Client: The target is an HxlR family transcriptional regulator from Micromonospora.

Target sequence: MHYRLSSVQACSLARALDVIGDRWTLLIVRDALQGTTRFDGFLRSLGISRNILTDRLNTLIGVGVLDRVPYQDRPTRHEYHLTDRGRELLPVVLAVTQWGDRHLAARQQPEQRVGRRPGPDARSRWRPRATSS

Starting minibinder: MSEEEREDEEIKRIVELLKLAAQVYPEVEEVAEVAEEYPEFARENLDLLREYMRFIFNPSREALLEELLERVEEFLRRKGQ

Predicted complex (target, then binder):
Amino acid sequence: MHYRLSSVQACSLARALDVIGDRWTLLIVRDALQGTTRFDGFLRSLGISRNILTDRLNTLIGVGVLDRVPYQDRPTRHEYHLTDRGRELLPVVLAVTQWGDRHLAARQQPEQRVGRRPGPDARSRWRPRATSS
Amino acid sequence: MSEEEREDEEIKRIVELLKLAAQVYPEVEEVAEVAEEYPEFARENLDLLREYMRFIFNPSREALLEELLERVEEFLRRKGQ
């Protein structure tokens, strides 16, 4: 039996972290908010293993964040669509992004014209520049 | 479903997402309110609204928001005429 954080922490944050507290789930939600609906789309974007992606998508379906919807009959293929509950994670992802932007970023190269993030940026010797004055 | 109906459903979805984003980015609230109240604003600026949502997790969202706020100001000026 998996040990749930919420079974020893009587708070809503602990309950939320049982769903979204791993390294991949909020990135999956981010991609879904940006229009990714297909399994291979998530794989290409995240570089996540198939087994981990399957597990996280099943968890998100089980808590009502995503719906799995067939879009093709032969062979049967599915899309993963955010529910209303799932879209309410947008401010959560934004708050985490904002904190990361303010406190953890080495400045990235100027954004390119692609619709999703480019592949991993080169990990060069980059130091944050403090604003003078 | 007609293209106009698809666009109307898309605009409704974008407005819902903008209201959610306003919980973190308060200036977005005005864009969401004008787009909801005035469908013609949303239609005139649908490409920019799409672009904002496309880049919302990136710092470039700030320049896009500034542009949206300018479009709101221009639109409201025309309506108050």

Consultant: All structures and binding changes here are computed predictions, not laboratory measurements.

Client: How do R13Q, L20I and I56T affect recognition of the target?

Consultant: In the binder's first helix, Arg13 lies against target Arg87, and Leu20 against Arg87, Glu88 and Pro91; loop residue Ile56 touches target Leu94. Predicted recognition suffers greatly. No reliable pose emerges, so the responsible mutation is unclear.

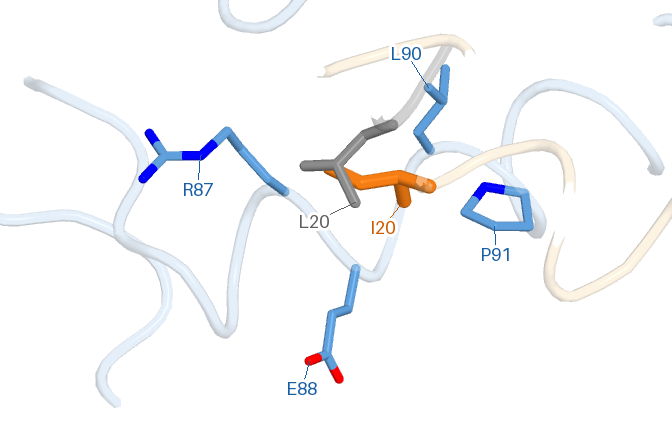
L20I beside target Arg87, Glu88 and Pro91, with the old side chain gray, the new one orange and target residues blue. Only one of the repeated predictions is pictured each time, with dashes for its possible hydrogen bonds; only those that persist from model to model count as bonds in the text.

Client: Would R13E with F57W tighten or loosen the grip?

Consultant: Binder Arg13 faces the like-charged target Arg87, while loop residue Phe57 nestles among target Arg30, Leu33, Gln34, Leu90, Val93 and Leu94. Neither, the prediction suggests. Glu13 forms a salt bridge with Arg87 and tryptophan keeps the phenylalanine's neighbours, without net benefit. The starting design remains the current lead.

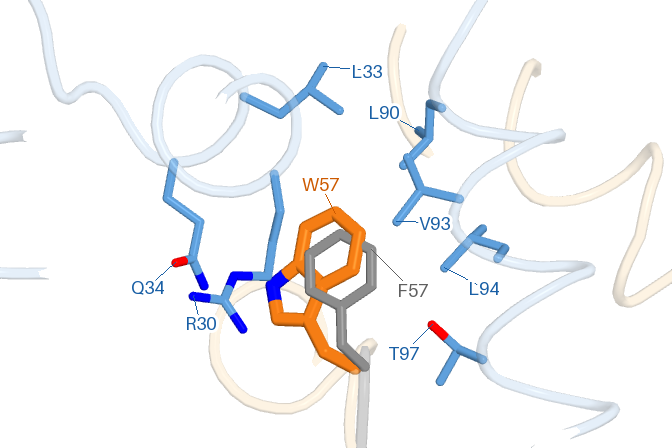
F57W among target Arg30, Leu33, Gln34 and Leu94.

Client: Evaluate the effect of L20M, A21P and R61E on affinity.

Consultant: Leu20 rests on target Arg87, Glu88 and Pro91, Ala21 grazes Leu90 and Leu94, and Arg61, in the binder's fourth helix, pairs with target Asp101. Predicted affinity decreases sharply, with no dependable pose. Proline may disrupt the first helix, and Glu61 may repel Asp101.

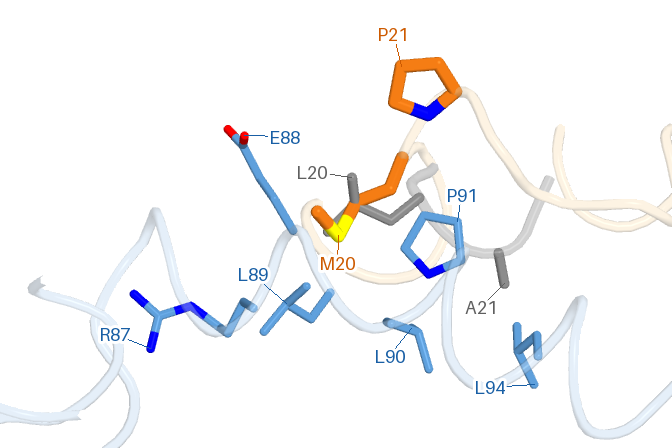
L20M and A21P, overlaid on the earlier pose, near target Arg87, Pro91 and Leu94.

Client: Help me understand what L20E with R54Q does to recognition.

Consultant: Leu20 covers target Arg87, Glu88 and Pro91; Arg54, in the binder's third helix, has a backbone hydrogen bond to target Gln34. Modelled recognition suffers. That bond survives, but Glu20 now meets target Leu90 and Pro91, and binder Val24 leaves target Ala95. A charge against nonpolar side chains is plausibly costly.

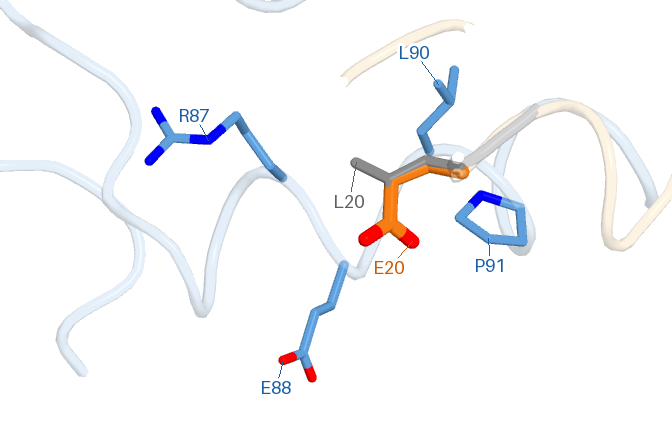
L20E near target Arg87, Glu88, Leu90 and Pro91.

Client: Would R54H, F55S and F57Q tighten or loosen the hold?

Consultant: Arg54 bonds to target Gln34, binder Phe55 has no lasting contact, and Phe57 fills the target pocket around Leu33 and Val93. They are predicted to loosen it greatly. The binder cannot be placed reliably; replacing aromatic rings with polar groups may weaken both interface and fold.

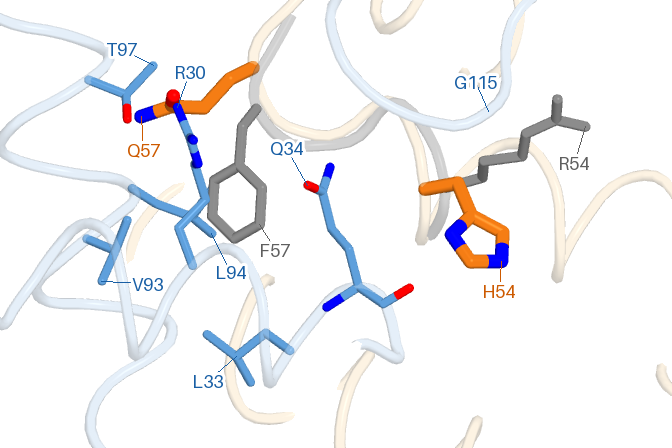
F57Q and R54H, overlaid on the earlier pose, near target Arg30, Leu33 and Gln34.

Client: Evaluate L17E, L20I and R54F for affinity.

Consultant: First-helix Leu17 touches target Arg87 and Leu90, Leu20 sits alongside on Arg87, Glu88 and Pro91, and Arg54 bonds to target Gln34. Computed affinity decreases. Without a trustworthy pose, contacts cannot explain why.

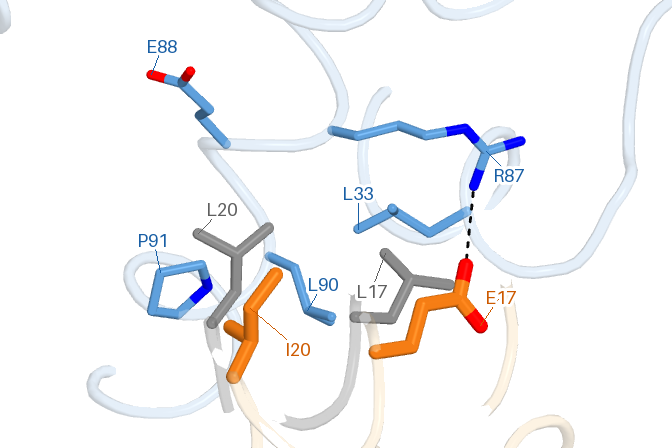
L20I and L17E near target Arg87, Leu90 and Pro91.

Client: I wonder how E16A with V24I affects recognition.

Consultant: Both lie in the first helix, where Glu16 has no regular partner and Val24 meets target Pro91, Leu94 and Ala95. Recognition is expected to suffer. Ile24 keeps those neighbours, but the pose moves. The extra methyl group may crowd the site, though losing Glu16 could also matter.

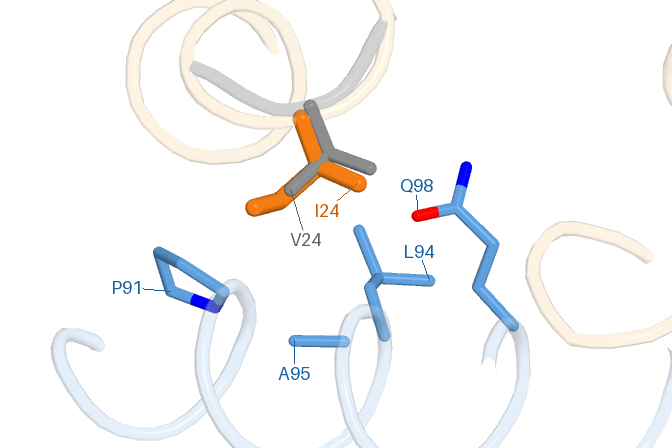
V24I against target Pro91, Leu94 and Ala95.

Client: Would L17F with F57S tighten or loosen the grip?

Consultant: Leu17 leans on target Arg87 and Leu90, and Phe57 occupies the Leu33 pocket. Loosen it, by prediction. Phe17 retains only Leu90, and Ser57 only target Arg30. Serine probably leaves the largely hydrophobic pocket unfilled.

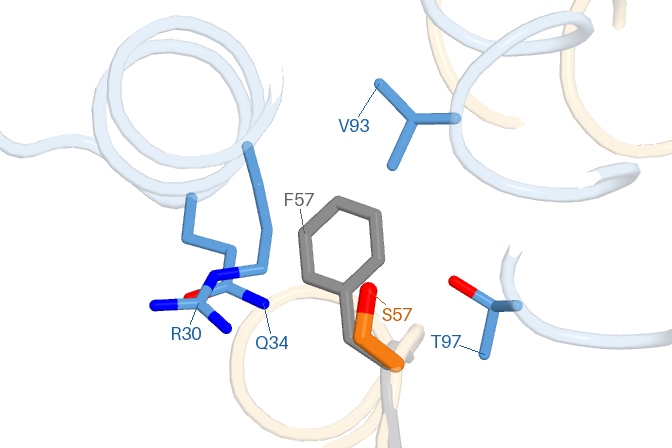
F57S near target Arg30, Gln34 and Val93.

Client: Assess the effect of R13K and Q23R on affinity.

Consultant: Arg13 adjoins target Arg87, and first-helix Gln23 touches target Pro91. There is no discernible effect on predicted affinity. Lys13 loses steady contact, while Arg23 still reaches Pro91. The like-charge pairing with Arg87 apparently costs little.

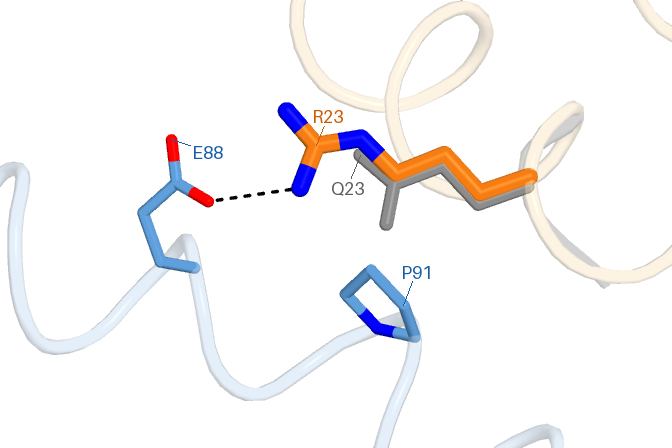
Q23R beside target Glu88 and Pro91.

Client: What happens to recognition with Y25E and P59L?

Consultant: Loop residue Tyr25 rests on target Leu94 and Gln98, and Pro59, in the binder's fourth helix, just brushes target Asp101. Predicted recognition improves, making this candidate the current lead. Glu25 and the backbone of binder Val24 hydrogen-bond to Gln98, Leu59 settles against Asp101, and binder Arg61 reaches Leu94, although Val24 leaves target Ala95. Either the new bonds or leucine's longer reach could be responsible.

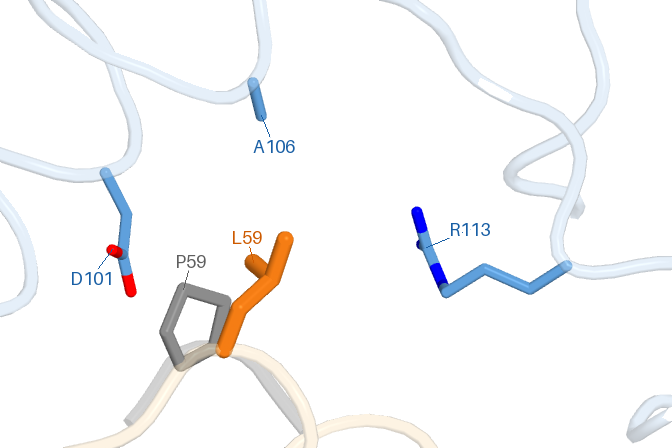
P59L near target Asp101, Ala106 and Arg113.

Client: Would F55S with F57L tighten or loosen this lead's grip?

Consultant: Phe55 lacks a steady partner, while Phe57 contacts target Arg30, Leu33, Gln34, Val93 and Leu94. The modelled grip loosens greatly, leaving no credible pose. Leucine may be a poor substitute for the flat ring, and Ser55 could undermine the fold.

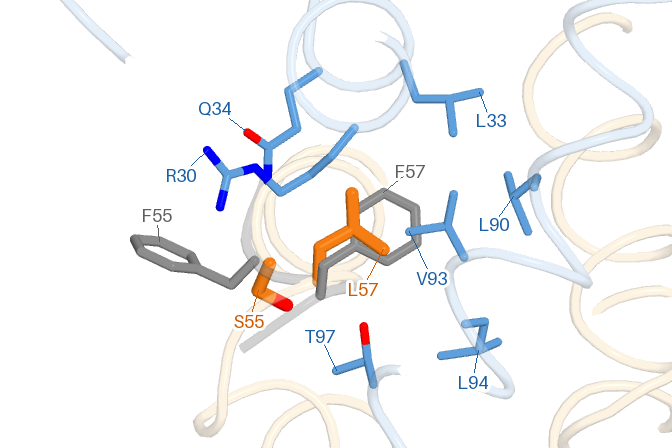
F57L and F55S near target Arg30, Leu33 and Val93.

Client: Evaluate Q23A with F57L for affinity.

Consultant: Gln23 touches target Pro91, and Phe57 sits in the same pocket. Predicted affinity decreases steeply, again without a reliable pose. Binder Phe55 is intact here, which points toward the shared F57L, though that mutation is never tested alone.

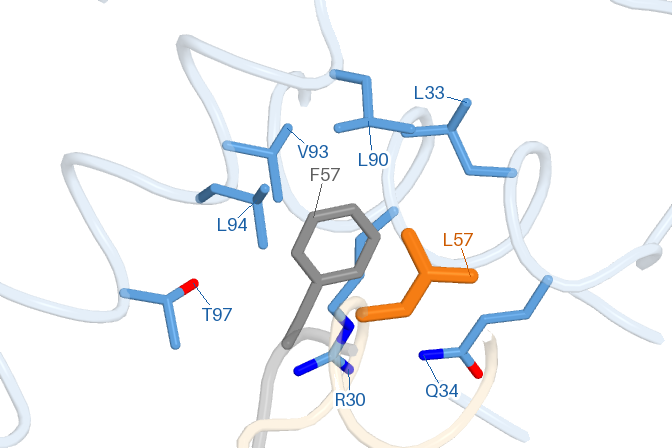
F57L among target Leu33, Val93 and Leu94.

Client: Could you explain the effect of E25D and G80S on recognition?

Consultant: Glu25 hydrogen-bonds to target Gln98; Gly80, near the binder's end, has no lasting target contact. Computed recognition improves, and this candidate becomes the current lead. Yet Asp25 only skims Leu94 and Gln98, binder Val24 loses its bond to Gln98, and Ser80 gains no partner. The contacts do not explain the gain.

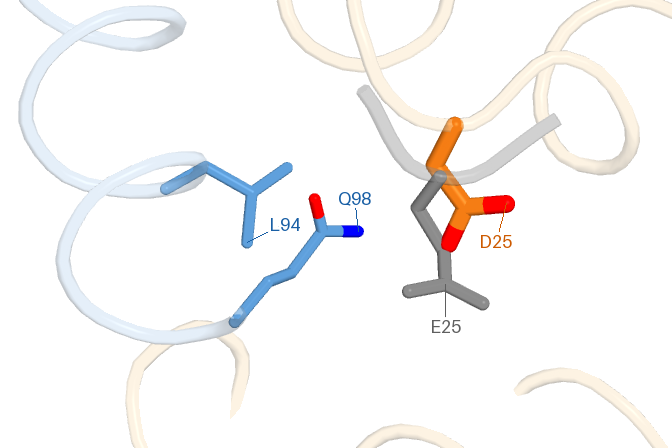
E25D beside target Leu94 and Gln98.

Client: Would Q23E, R54K and F57W tighten or loosen the hold?

Consultant: Gln23 meets target Pro91, Arg54 bonds to target Gln34, and Phe57 fills its pocket. Loosen it greatly, the prediction says. Those contacts all persist, and Trp57 adds target Leu90, so lost contacts are no explanation. Since tryptophan is tolerated in an earlier candidate, Glu23 or the combination may be at fault.

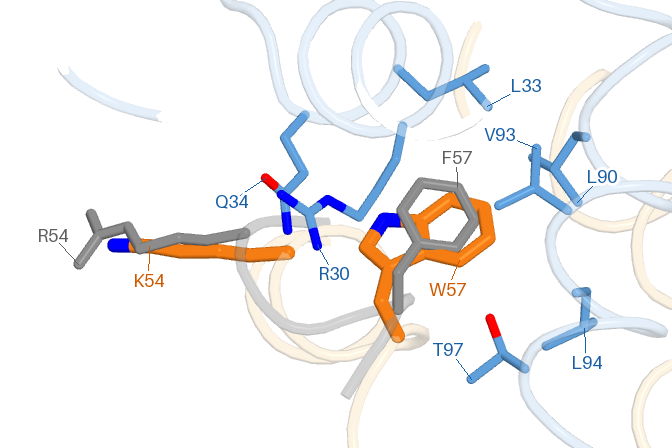
F57W and R54K near target Arg30, Gln34 and Leu90.

Client: Evaluate the effect of F57T and E66K on affinity.

Consultant: Phe57 spans the pocket from target Arg30 to Leu94, while fourth-helix Glu66 has no regular target partner. Expected affinity decreases sharply. Thr57 reaches only Arg30, as serine does, again suggesting that a small polar side chain cannot fill this site.

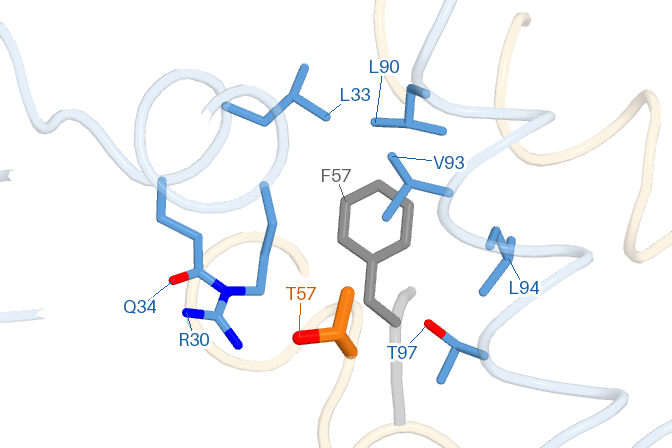
F57T among target Arg30, Leu33 and Leu94.

Client: I wonder what D25E, E29L and R54A do to recognition.

Consultant: Asp25 grazes target Leu94 and Gln98, second-helix Glu29 has no steady contact, and Arg54 bonds to target Gln34. Predicted recognition improves, giving a new current lead. Binder Glu25 and Val24 regain their bonds to Gln98, Leu29 finds no partner, and Leu20 leaves target Pro91. Ala54 keeps the Gln34 bond, which needs only its backbone. No single mutation can take the credit.

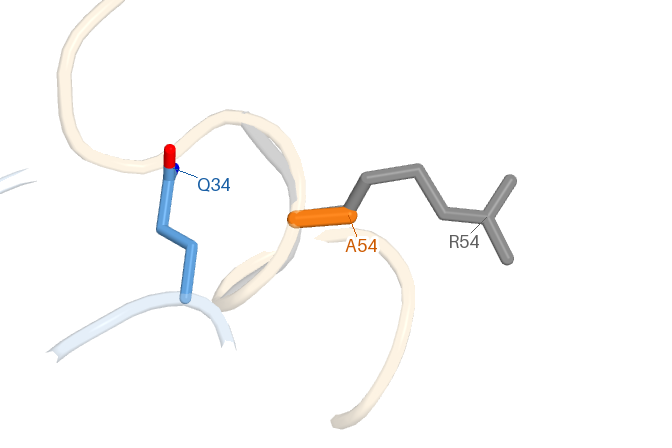
R54A beside target Gln34.

Client: Would L17E with N45M tighten or loosen the grip?

Consultant: Leu17 touches target Arg87 and Leu90; third-helix Asn45 makes no lasting contact. Likely neither, by prediction, so the lead stands. Glu17 keeps Leu90 and forms a salt bridge with Arg87, perhaps offsetting the loss of hydrophobic surface.

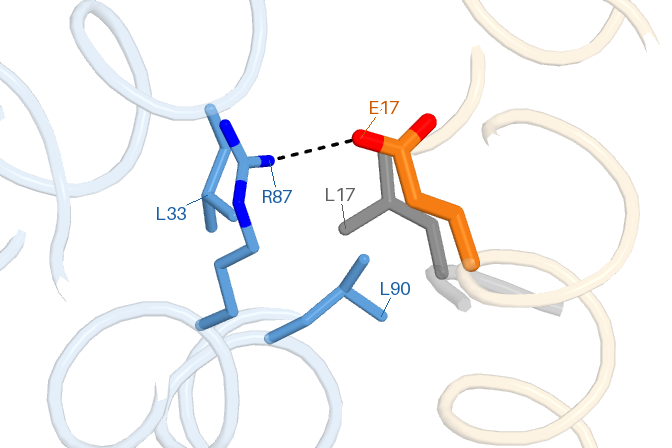
L17E near target Leu33, Arg87 and Leu90.

Client: Assess L17E with D47S for affinity.

Consultant: Leu17 again starts against target Arg87 and Leu90, and third-helix Asp47 has no steady partner. There is no discernible effect on modelled affinity. Glu17 touches Leu90 without the salt bridge, and binder Leu20 also reaches Leu90. The bridge therefore seems dispensable.

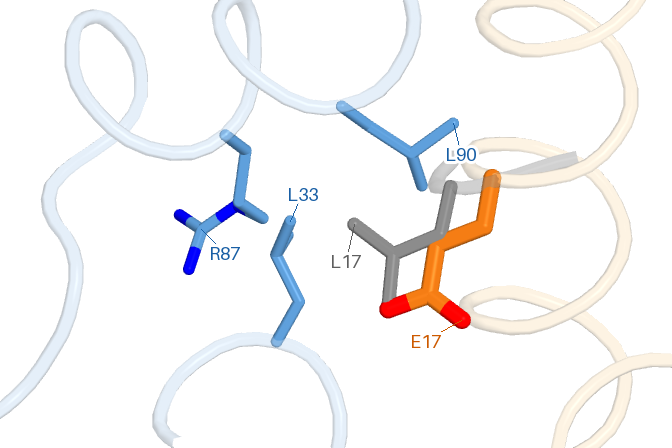
L17E with target Leu33, Arg87 and Leu90.

Client: How does L17E with E73D affect recognition?

Consultant: Leu17 has those same neighbours, and fourth-helix Glu73 has no regular target contact. Predicted recognition looks essentially the same. Binder Glu17 and Leu20 both meet target Leu90; glutamate's methylene groups may supply enough packing here.

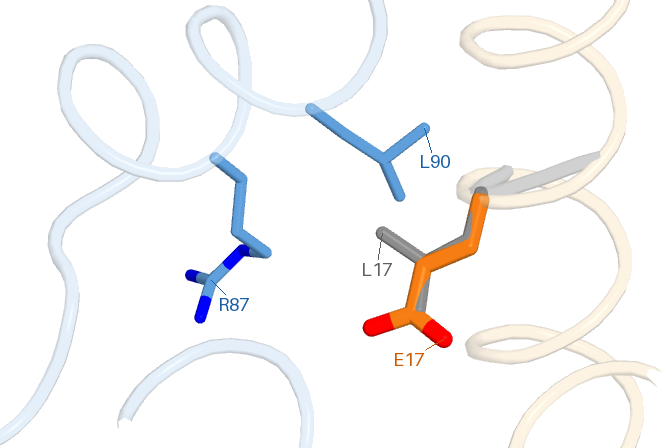
L17E beside target Arg87 and Leu90.

Client: Which design is best overall?

Consultant: The candidate carrying Y25E, E29L, R54A, P59L and G80S relative to the start. Its predicted binding is far better than the starting design's, and its interface is modelled with confidence.

Final sequence: MSEEEREDEEIKRIVELLKLAAQVEPEVLEVAEVAEEYPEFARENLDLLREYMAFIFNLSREALLEELLERVEEFLRRKSQ

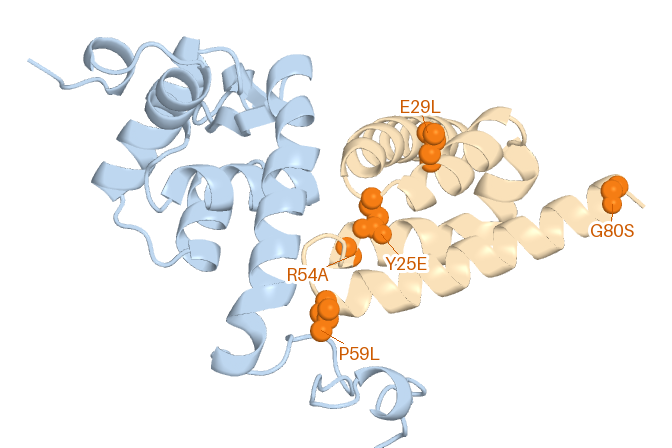
The final complex, with the target pale blue, the binder pale orange and side chains that differ from the start as orange spheres.

Client: What does this target want from a binder?

Consultant: The predictions favor an aromatic ring at binder position 57, with phenylalanine lodged among target Arg30, Leu33, Gln34, Val93 and Leu94. Along the first helix, they favor keeping Leu20 against target Arg87 and Glu88, and compact Val24 against Pro91 and Leu94.

They also favor an acidic residue at position 25 near target Gln98, together with Leu59 against target Asp101, which pairs with binder Arg61. Position 54 bonds to target Gln34 through its backbone, so alanine suffices. In the final model, binder Glu51 and Phe55 also engage target Arg113, Asn58 and Leu59 meet target Glu111, and Ala63 touches target Trp126, though no candidate isolates those contacts. Binder positions 13 and 17 can accept glutamate.

The predictions argue against small or nonaromatic residues at 57, proline within the first helix, extra bulk at 24, and acids at 20 or 61. Each warning is an inference, because every candidate combines mutations.